Student: The target is the bacterial NADP-dependent 3-hydroxy acid dehydrogenase YdfG: MTRTWFITGTSSGFGLLLTRRLLERGDRVAATLRRPEALDGLRAEHGDRLWVRRLDVTDVEEVRAVVDAAFAELGTIDVVVNNAGYAVFAAVEEASDDQIREVIDTNLIGSISVTRAALPHLRAQRSGRFLQISTAGGQTAYPNFGYYHAAKWGIEASVRRSRRRSRRSASA

The starting nanobody, numbered sequentially, is: EVQLVESGGGVVQPGGSLRLSCVASRIIIRLYQFAWYRQTPGNQRDWLATIYLPTRIEYADSVKGRFTVSRDNAKNTVYLQMNSLRPEDTALYYCRDIGTEYWGQGTLVTVSS

Here is the predicted structure of the unmutated complex.
């Protein structure tokens, strides 16, 4: 069965790897990132299966507009993946106040904003799920991935990994 | 298939103004993000400005304060208003959907004294 995915943070790392793997198996991907040109090659390779838009998840109005555009153009979206801001936070105690604020804005506020923008659409289609990418922290990037939140309004499906919870929480 | 058609170029005196249009077909521009570029012969295209969703716009330093991007969703058109034009603004001007590799044919602007 072909599925449609909406993924934030797709320019590199796990987001890019996931996007590539999903496209290779014939799925559609709405890939979002701060610099869309990073996916020009992948877009040329996979054509209409790859939908690309610029998105800064810390910009609440941009999030709403881009999420709305994805659902308007792609119709049903089966999985929304909150991945933007999945980055190494080693030495957080050495970070400036601005760096700390950026980490929280991207990882927490950004995930909440995407979830809030997508929920009305998922409720209307009566299907779909969220994947929230998180890290256990520490110096090694990648990864204790991932858990689902099932939205309480009948959106079904969760895959729970039996790992330590991140100090940064994510919510539906 | 998506087509972007630029128009509005022409010959104008230094200090003059022109408004370029980029008409899109087969897409609803309200759902898209666009950029303007320009090119002189033998050179790469220079980025000028990008309009993001819903309304945020970024400009290159070389045109900031002189050029303005806007969109008219009813006409499915993106505009580039160019003011205080200089001879160095002479170029072929393009619009592009930044989420794809689709380019228009370009419209020529000549600023001559």
């Amino acid at each position: 069965m072909t599925r449609t995915w909406f993924i934030t943070g797709t320019s590199s790392g796990f987001g890019l790897l996931l996007t590539r793997r999903l496209l290779e198996r014939g799925d559609r991907v709405a890939a979002t990132l701060r610099r869309p040109e990073a996916l020009d090659g992948l877009r040329a390779e996979h054509g209409d299966r790859l939908w690309v838009r610029r998105l800064d998840v810390t910009d609440v109005e941009e999030v709403r507009a881009v999420v709305d555009a994805a659902f308007a153009e792609l119709g049903t979206i089966d999985v929304v993946v909150n991945n933007a801001g999945y980055a190494v936070f080693a030495a957080v105690e050495e970070a400036s106040d601005d760096q700390i604020r950026e980490v929280i804005d991207t990882n927490l506020i950004g995930s909440i904003s995407v979830t809030r923008a997508a929920l009305p659409h998922l409720r209307a289609q009566r299907s779909g799920r969220f994947l929230q990418i998180s890290t256990a922290g520490g110096q090694t990037a990648y990864p204790n991935f991932g858990y689902y939140h099932a939205a309480k309004w009948g959106i079904e499906a969760s895959v729970r990994r039996s790992r330590r919870r991140s100090r940064r929480s994510a919510s539906a | 298939e998506v087509q972007l058609v630029e128009s509005g170029g022409g010959v104008v005196q230094p200090g003059g103004s022109l408004r370029l249009s980029c008409v899109a077909s087969r897409i609803i521009i309200r759902l898209y993000q666009f950029a303007w570029y320009r090119q002189t012969p033998g050179n790469q295209r220079d980025w000028l400005a990008t309009i993001y969703l819903p309304t945020r716009i970024e400009y290159a330093d070389s045109v900031k304060g002189r050029f303005t991007v806007s969109r008219d969703n009813a006409k499915n058109t993106v505009y580039l208003q160019m003011n205080s034009l200089r001879p160095e603004d002479t170029a072929l001007y393009y619009c592009r959907d930044i989420g794809t590799e689709y380019w228009g044919q370009g419209t020529l602007v000549t600023v001559s004294s």

Tutor: Every structure and effect on binding here is a computed prediction, not a laboratory measurement.

Student: In the first trial, are the nanobody mutations L31D and L53Y deleterious to binding?

Tutor: Yes, they are predicted to be, so the starting design remains the reference. Its L31, in CDR1, rests against the target's A69 and E73, with a backbone hydrogen bond to target R53. Its L53, in CDR2, lies on the target's helical A65 and V66. The variant has no reliable pose. Aspartate may be repelled by E73, or tyrosine may fit poorly, but the effects cannot be separated.

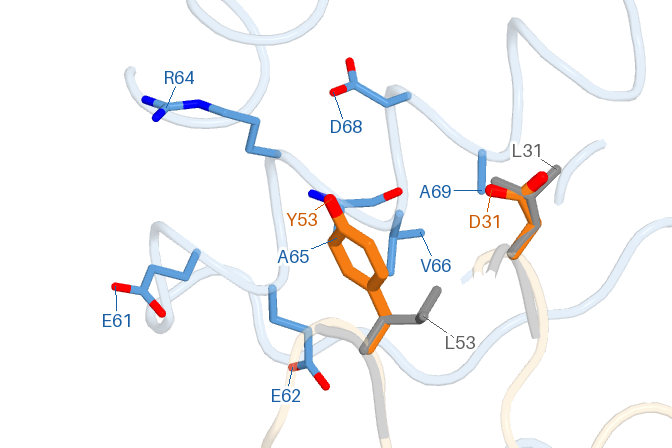
L31D and L53Y overlaid on the reference pose near target E62, A65, V66 and A69, with old side chains gray, new ones orange and target residues blue. Each close-up shows one of several predicted models, with close polar atoms joined by dashes; a bond that most other predictions lack is treated as absent in the text.

Student: Does T50V reduce how well the binder holds the target?

Tutor: Yes, the predicted hold is reduced. T50, in CDR2, has no consistent target contact in the reference, yet valine leaves the placement uncertain. The contacts don't explain this, though the threonine hydroxyl might help shape the binder.

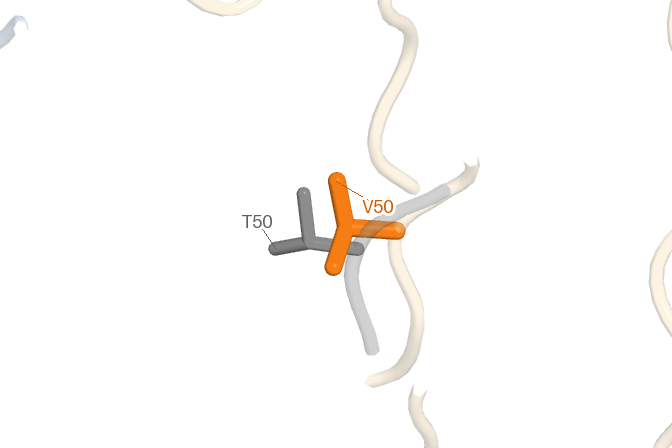
T50V, with no target residue near enough to draw.

Student: Do Y52H and P54S leave affinity intact?

Tutor: Predicted affinity actually increases, and this becomes the reference. In CDR2, Y52 lay against target R54, and histidine touches both R54 and E62. P54 rested on target E61 and A65, whereas serine keeps E61 and hydrogen-bonds to E62 through side chain and backbone, which proline has no donors to do.

The binder's Q33 and Y37 also gain hydrogen bonds to target E62 and E37, respectively, while L31 and Y32 lose some contacts. Supplying donors to these glutamates plausibly helps, though neither mutation earns the credit alone.

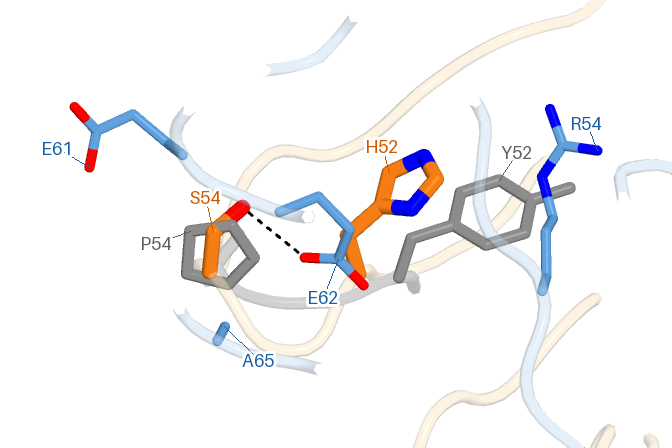
Y52H and P54S beside target R54, E61, E62 and A65.

Student: What does Y32Q do to the strength of the complex?

Tutor: It strengthens the modelled complex and is carried forward. This CDR1 position only grazes target R53, whether as tyrosine or glutamine. A flexible polar side chain may suit the edge of the interface, but no new contact accounts for the gain.

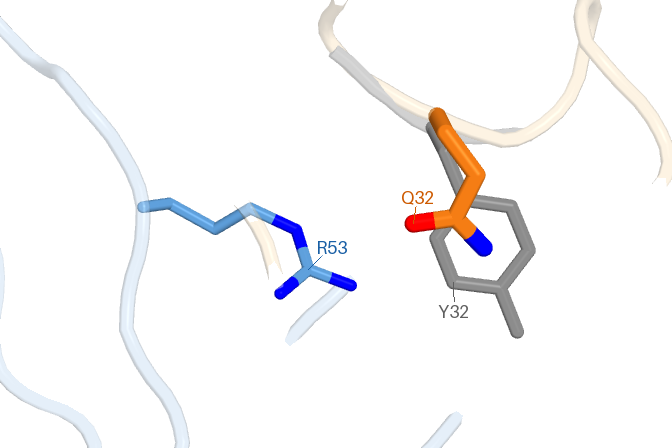
Y32Q beside target R53.

Student: Are T50N and R96P deleterious?

Tutor: Yes, severely so in the prediction. In the current reference, T50 sits against target R54, and R96, at the base of CDR3, forms a salt bridge with target D40. The variant cannot be placed with confidence. Proline removes that positive charge and could distort the backbone, although asparagine may contribute too.

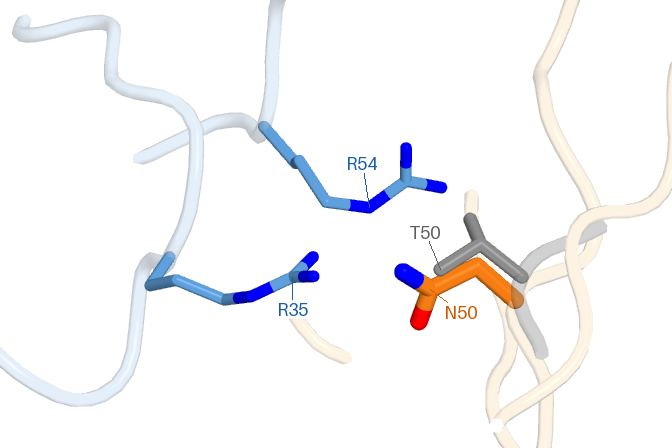
T50N near target R35 and R54.

Student: Do L53V and R56S loosen the binder's hold?

Tutor: Yes, the computed hold is looser. Like leucine, valine at binder position 53 makes a backbone hydrogen bond to target E62 and touches A65, but it no longer reaches V66. The binder's R56, in CDR2, has a salt bridge to target D59, which serine merely brushes. Either loss could be responsible.

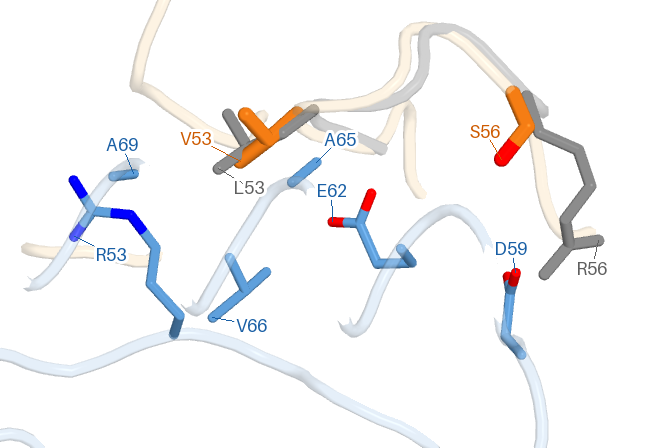
L53V and R56S with target D59, E62, A65 and V66.

Student: Does affinity survive L53G with I98L?

Tutor: No, predicted affinity drops sharply, and no dependable pose emerges. Glycine removes the side chain covering target A65 and V66. I98, in CDR3, fits against target P36, R53 and R54, and leucine, though equally hydrophobic, branches differently. Both changes could disturb packing, so leucine's own effect is unknown.

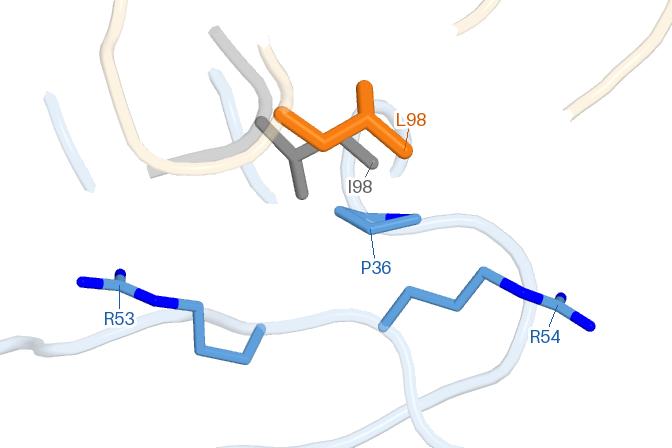
I98L near target P36, R53 and R54.

Student: How do R96I and I98T affect the strength of the complex?

Tutor: They greatly weaken it in the prediction, leaving its arrangement unclear. Isoleucine cannot replace R96's salt bridge to target D40. Threonine keeps I98's branching but offers less nonpolar surface to target P36 and the long arms of R53 and R54. The damage could come from either or both.

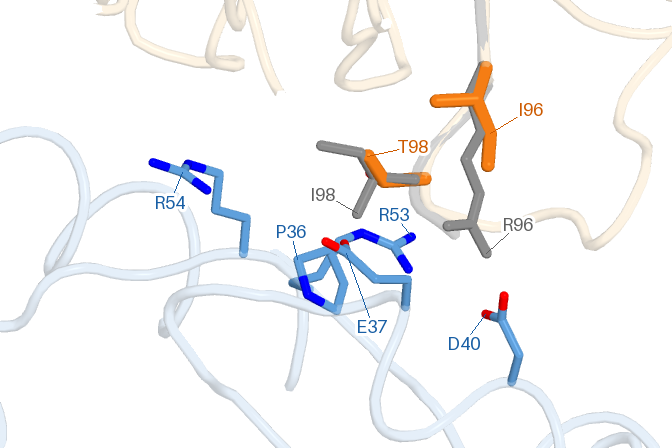
R96I and I98T overlaid on the reference pose near target P36, D40, R53 and R54.

Student: Is L53Y deleterious when paired with R96K?

Tutor: Yes, the predicted penalty is large, again without a trustworthy pose. Tyrosine may be too bulky for leucine's place on target A65 and V66. Lysine retains the charge facing target D40, but has less reach and fewer hydrogen-bond donors than arginine. Since L53Y also appeared in an earlier setback, this does not show that lysine itself is harmful.

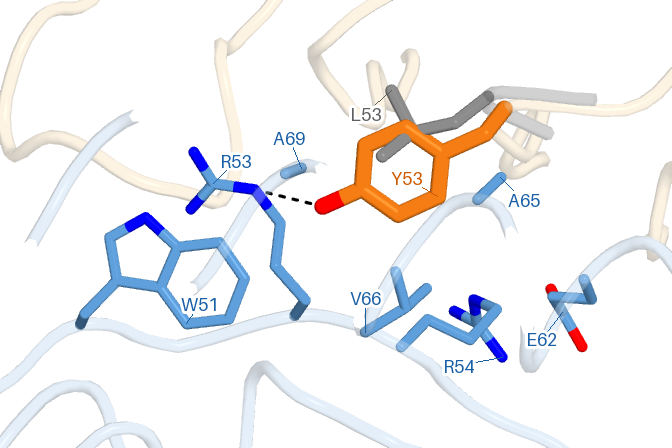
L53Y near target R53, E62, A65, V66 and A69.

Student: Do Q33E and G99D reduce the hold on the target?

Tutor: Yes, the predicted hold is far weaker. Q33, in CDR1, lies along target R53 and R54 and hydrogen-bonds to both the R54 backbone and E62. G99, in CDR3, makes a backbone hydrogen bond to target R43. The variant has no convincing placement. Glutamate would lose the amide donor and put negative charge beside E62, while aspartate might strain the loop. Nearby arginines do not guarantee that acids are welcome.

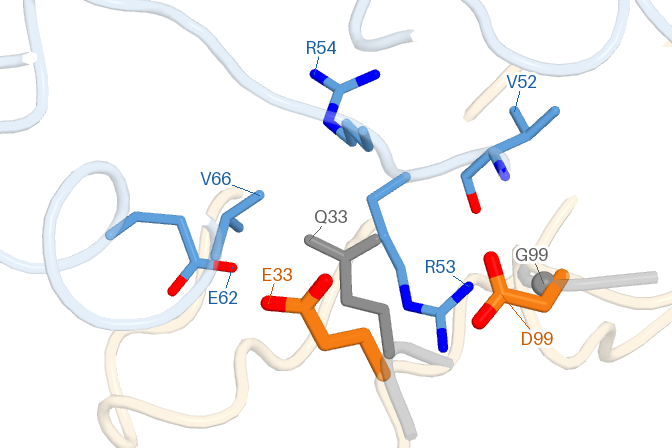
Q33E and G99D overlaid on the reference pose near target R53, R54 and E62.

Student: Is affinity intact with R56S and E101G?

Tutor: It is actually predicted to rise, and both mutations enter the reference. Serine again gives up the salt bridge to target D59. E101, in CDR3, lay against target D40, R43 and A44, whereas glycine only skims R43. The binder's T100 takes over from G99 in making a backbone hydrogen bond to R43, although R96 now sits near that like-charged residue.

Removing an acid beside D40 may outweigh these costs. The D59 bridge is evidently dispensable here, which points toward L53V as the problem in the earlier pairing with R56S.

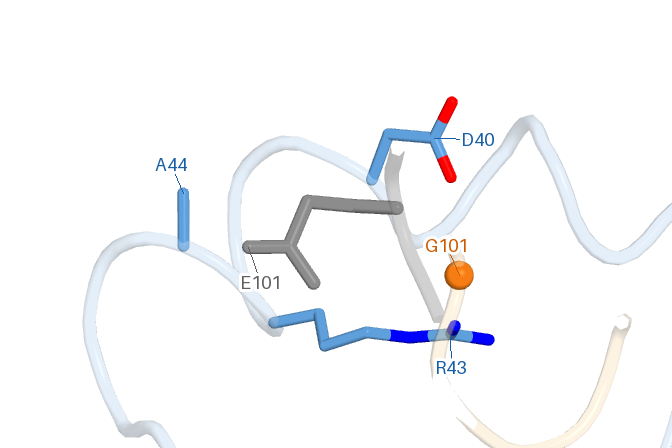
E101G beside target D40, R43 and A44.

Student: What does I98Q do to the complex?

Tutor: It is predicted to weaken it. In this reference, I98 contacts target P36 and R53 and makes a backbone hydrogen bond to R43. Glutamine retains only P36, and a new contact between binder R96 and target E37 does not compensate. The site seems to favor isoleucine's compact, nonpolar surface.

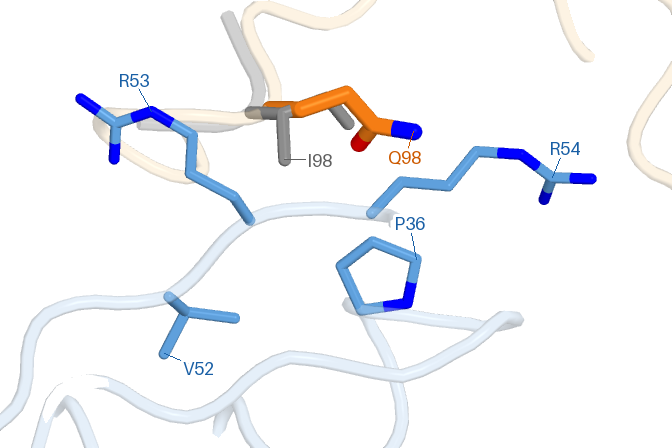
I98Q near target P36, V52, R53 and R54.

Student: Are S56R and T100Y deleterious?

Tutor: Yes, predicted binding is poorer. Arginine restores the salt bridge to target D59, but tyrosine loses T100's backbone hydrogen bond to target R43 and only glances off R43 and E73. The binder also gains a hydrogen bond from Q32 to target R53 and a contact from H52 to target R54. Added contacts need not mean improvement. The lost R43 bond may matter, but it is not isolated.

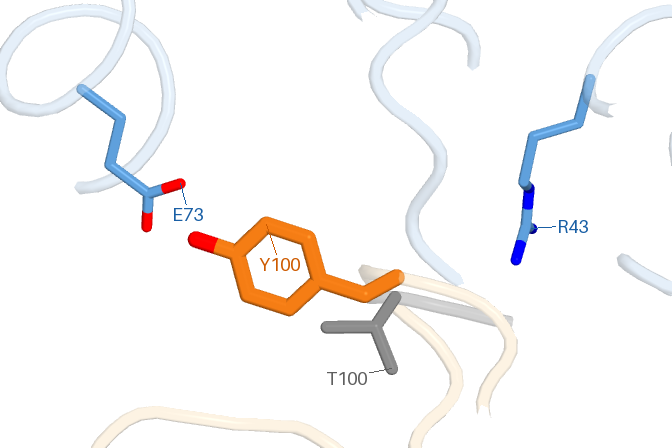
T100Y near target R43 and E73.

Student: Does L53A reduce the binder's hold?

Tutor: Yes, the modelled hold falls steeply, and the pose becomes uncertain. Alanine could in principle keep the backbone bond to target E62, but is probably too short to cover A65 and V66. As a single mutation, this is the clearest evidence that the leucine side chain matters.

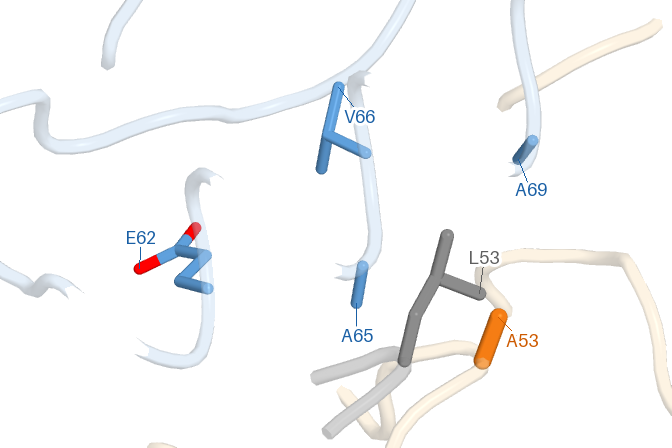
L53A near target E62, A65, V66 and A69.

Student: Does G101Y leave affinity intact?

Tutor: Yes, predicted affinity is about the same, so the reference keeps glycine. Where glycine hardly meets target R43, tyrosine lies against D40, R43 and A44. The binder's I98 and T100 lose their backbone bonds to R43, G99 regains one, and R96 is no longer close to that arginine. These changes may cancel. There is room for bulk, suggesting that any drawback of the original glutamate was its charge.

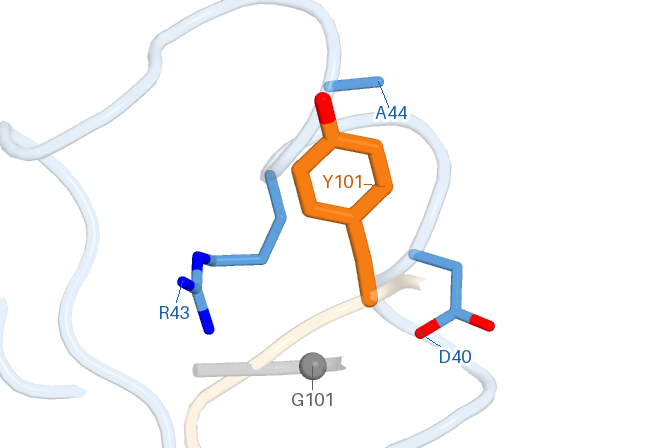
G101Y beside target D40, R43 and A44.

Student: What does I98W do to the strength of the complex?

Tutor: It weakens the predicted complex greatly. Tryptophan keeps the contact with target P36 and the backbone bond to R43, but loses the packing against target R53, even as binder Q32 gains a hydrogen bond to it. Glutamine lost the same packing, so shape appears to matter beyond hydrophobicity.

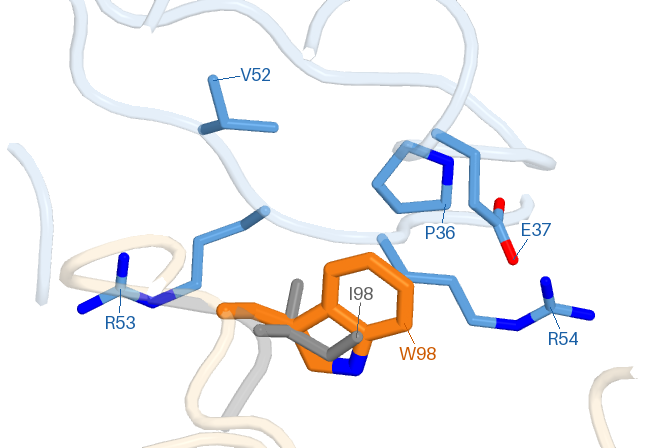
I98W near target P36, E37, R53 and R54.

Student: Which design is best overall, and what does this target want?

Tutor: The best carries Y32Q, Y52H, P54S, R56S and E101G: EVQLVESGGGVVQPGGSLRLSCVASRIIIRLQQFAWYRQTPGNQRDWLATIHLSTSIEYADSVKGRFTVSRDNAKNTVYLQMNSLRPEDTALYYCRDIGTGYWGQGTLVTVSS

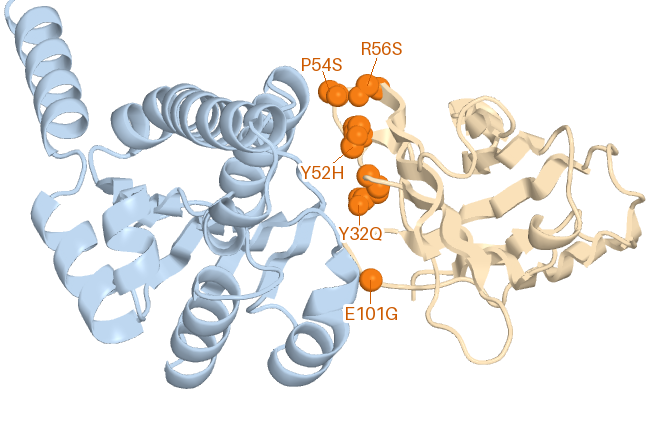
The whole final complex, with the target pale blue, the binder pale orange and side chains that differ from the start as orange spheres.

Tutor: It is predicted to bind far better than the start, with moderate confidence in its interface.

The predictions favor two closely fitted hydrophobic residues on the binder: L53 on target A65 and V66, and I98 on target P36 and R53. Around them, they favor hydrogen-bond donors for the target's glutamates, with Q33 and S54 meeting E62, H52 alongside, and framework Y37 meeting E37. They also favor keeping R96 paired with target D40, and a CDR3 backbone able to bond to target R43. The binder's W47 and T50 rest against target R54, and its E58 forms salt bridges with target R34 and R54 despite nearby D56, though only T50 of those three was varied.

At the binder's edges, the predictions favor glutamine over tyrosine at 32, accept serine at 56, and take glycine or tyrosine at 101. They argue against shrinking L53, making I98 polar or bulky, and replacing T50 with valine. Less certainly, because the evidence comes from paired mutations, they discourage tyrosine at 53 or 100, replacing R96, and acids at 31, 33, 99 or 101.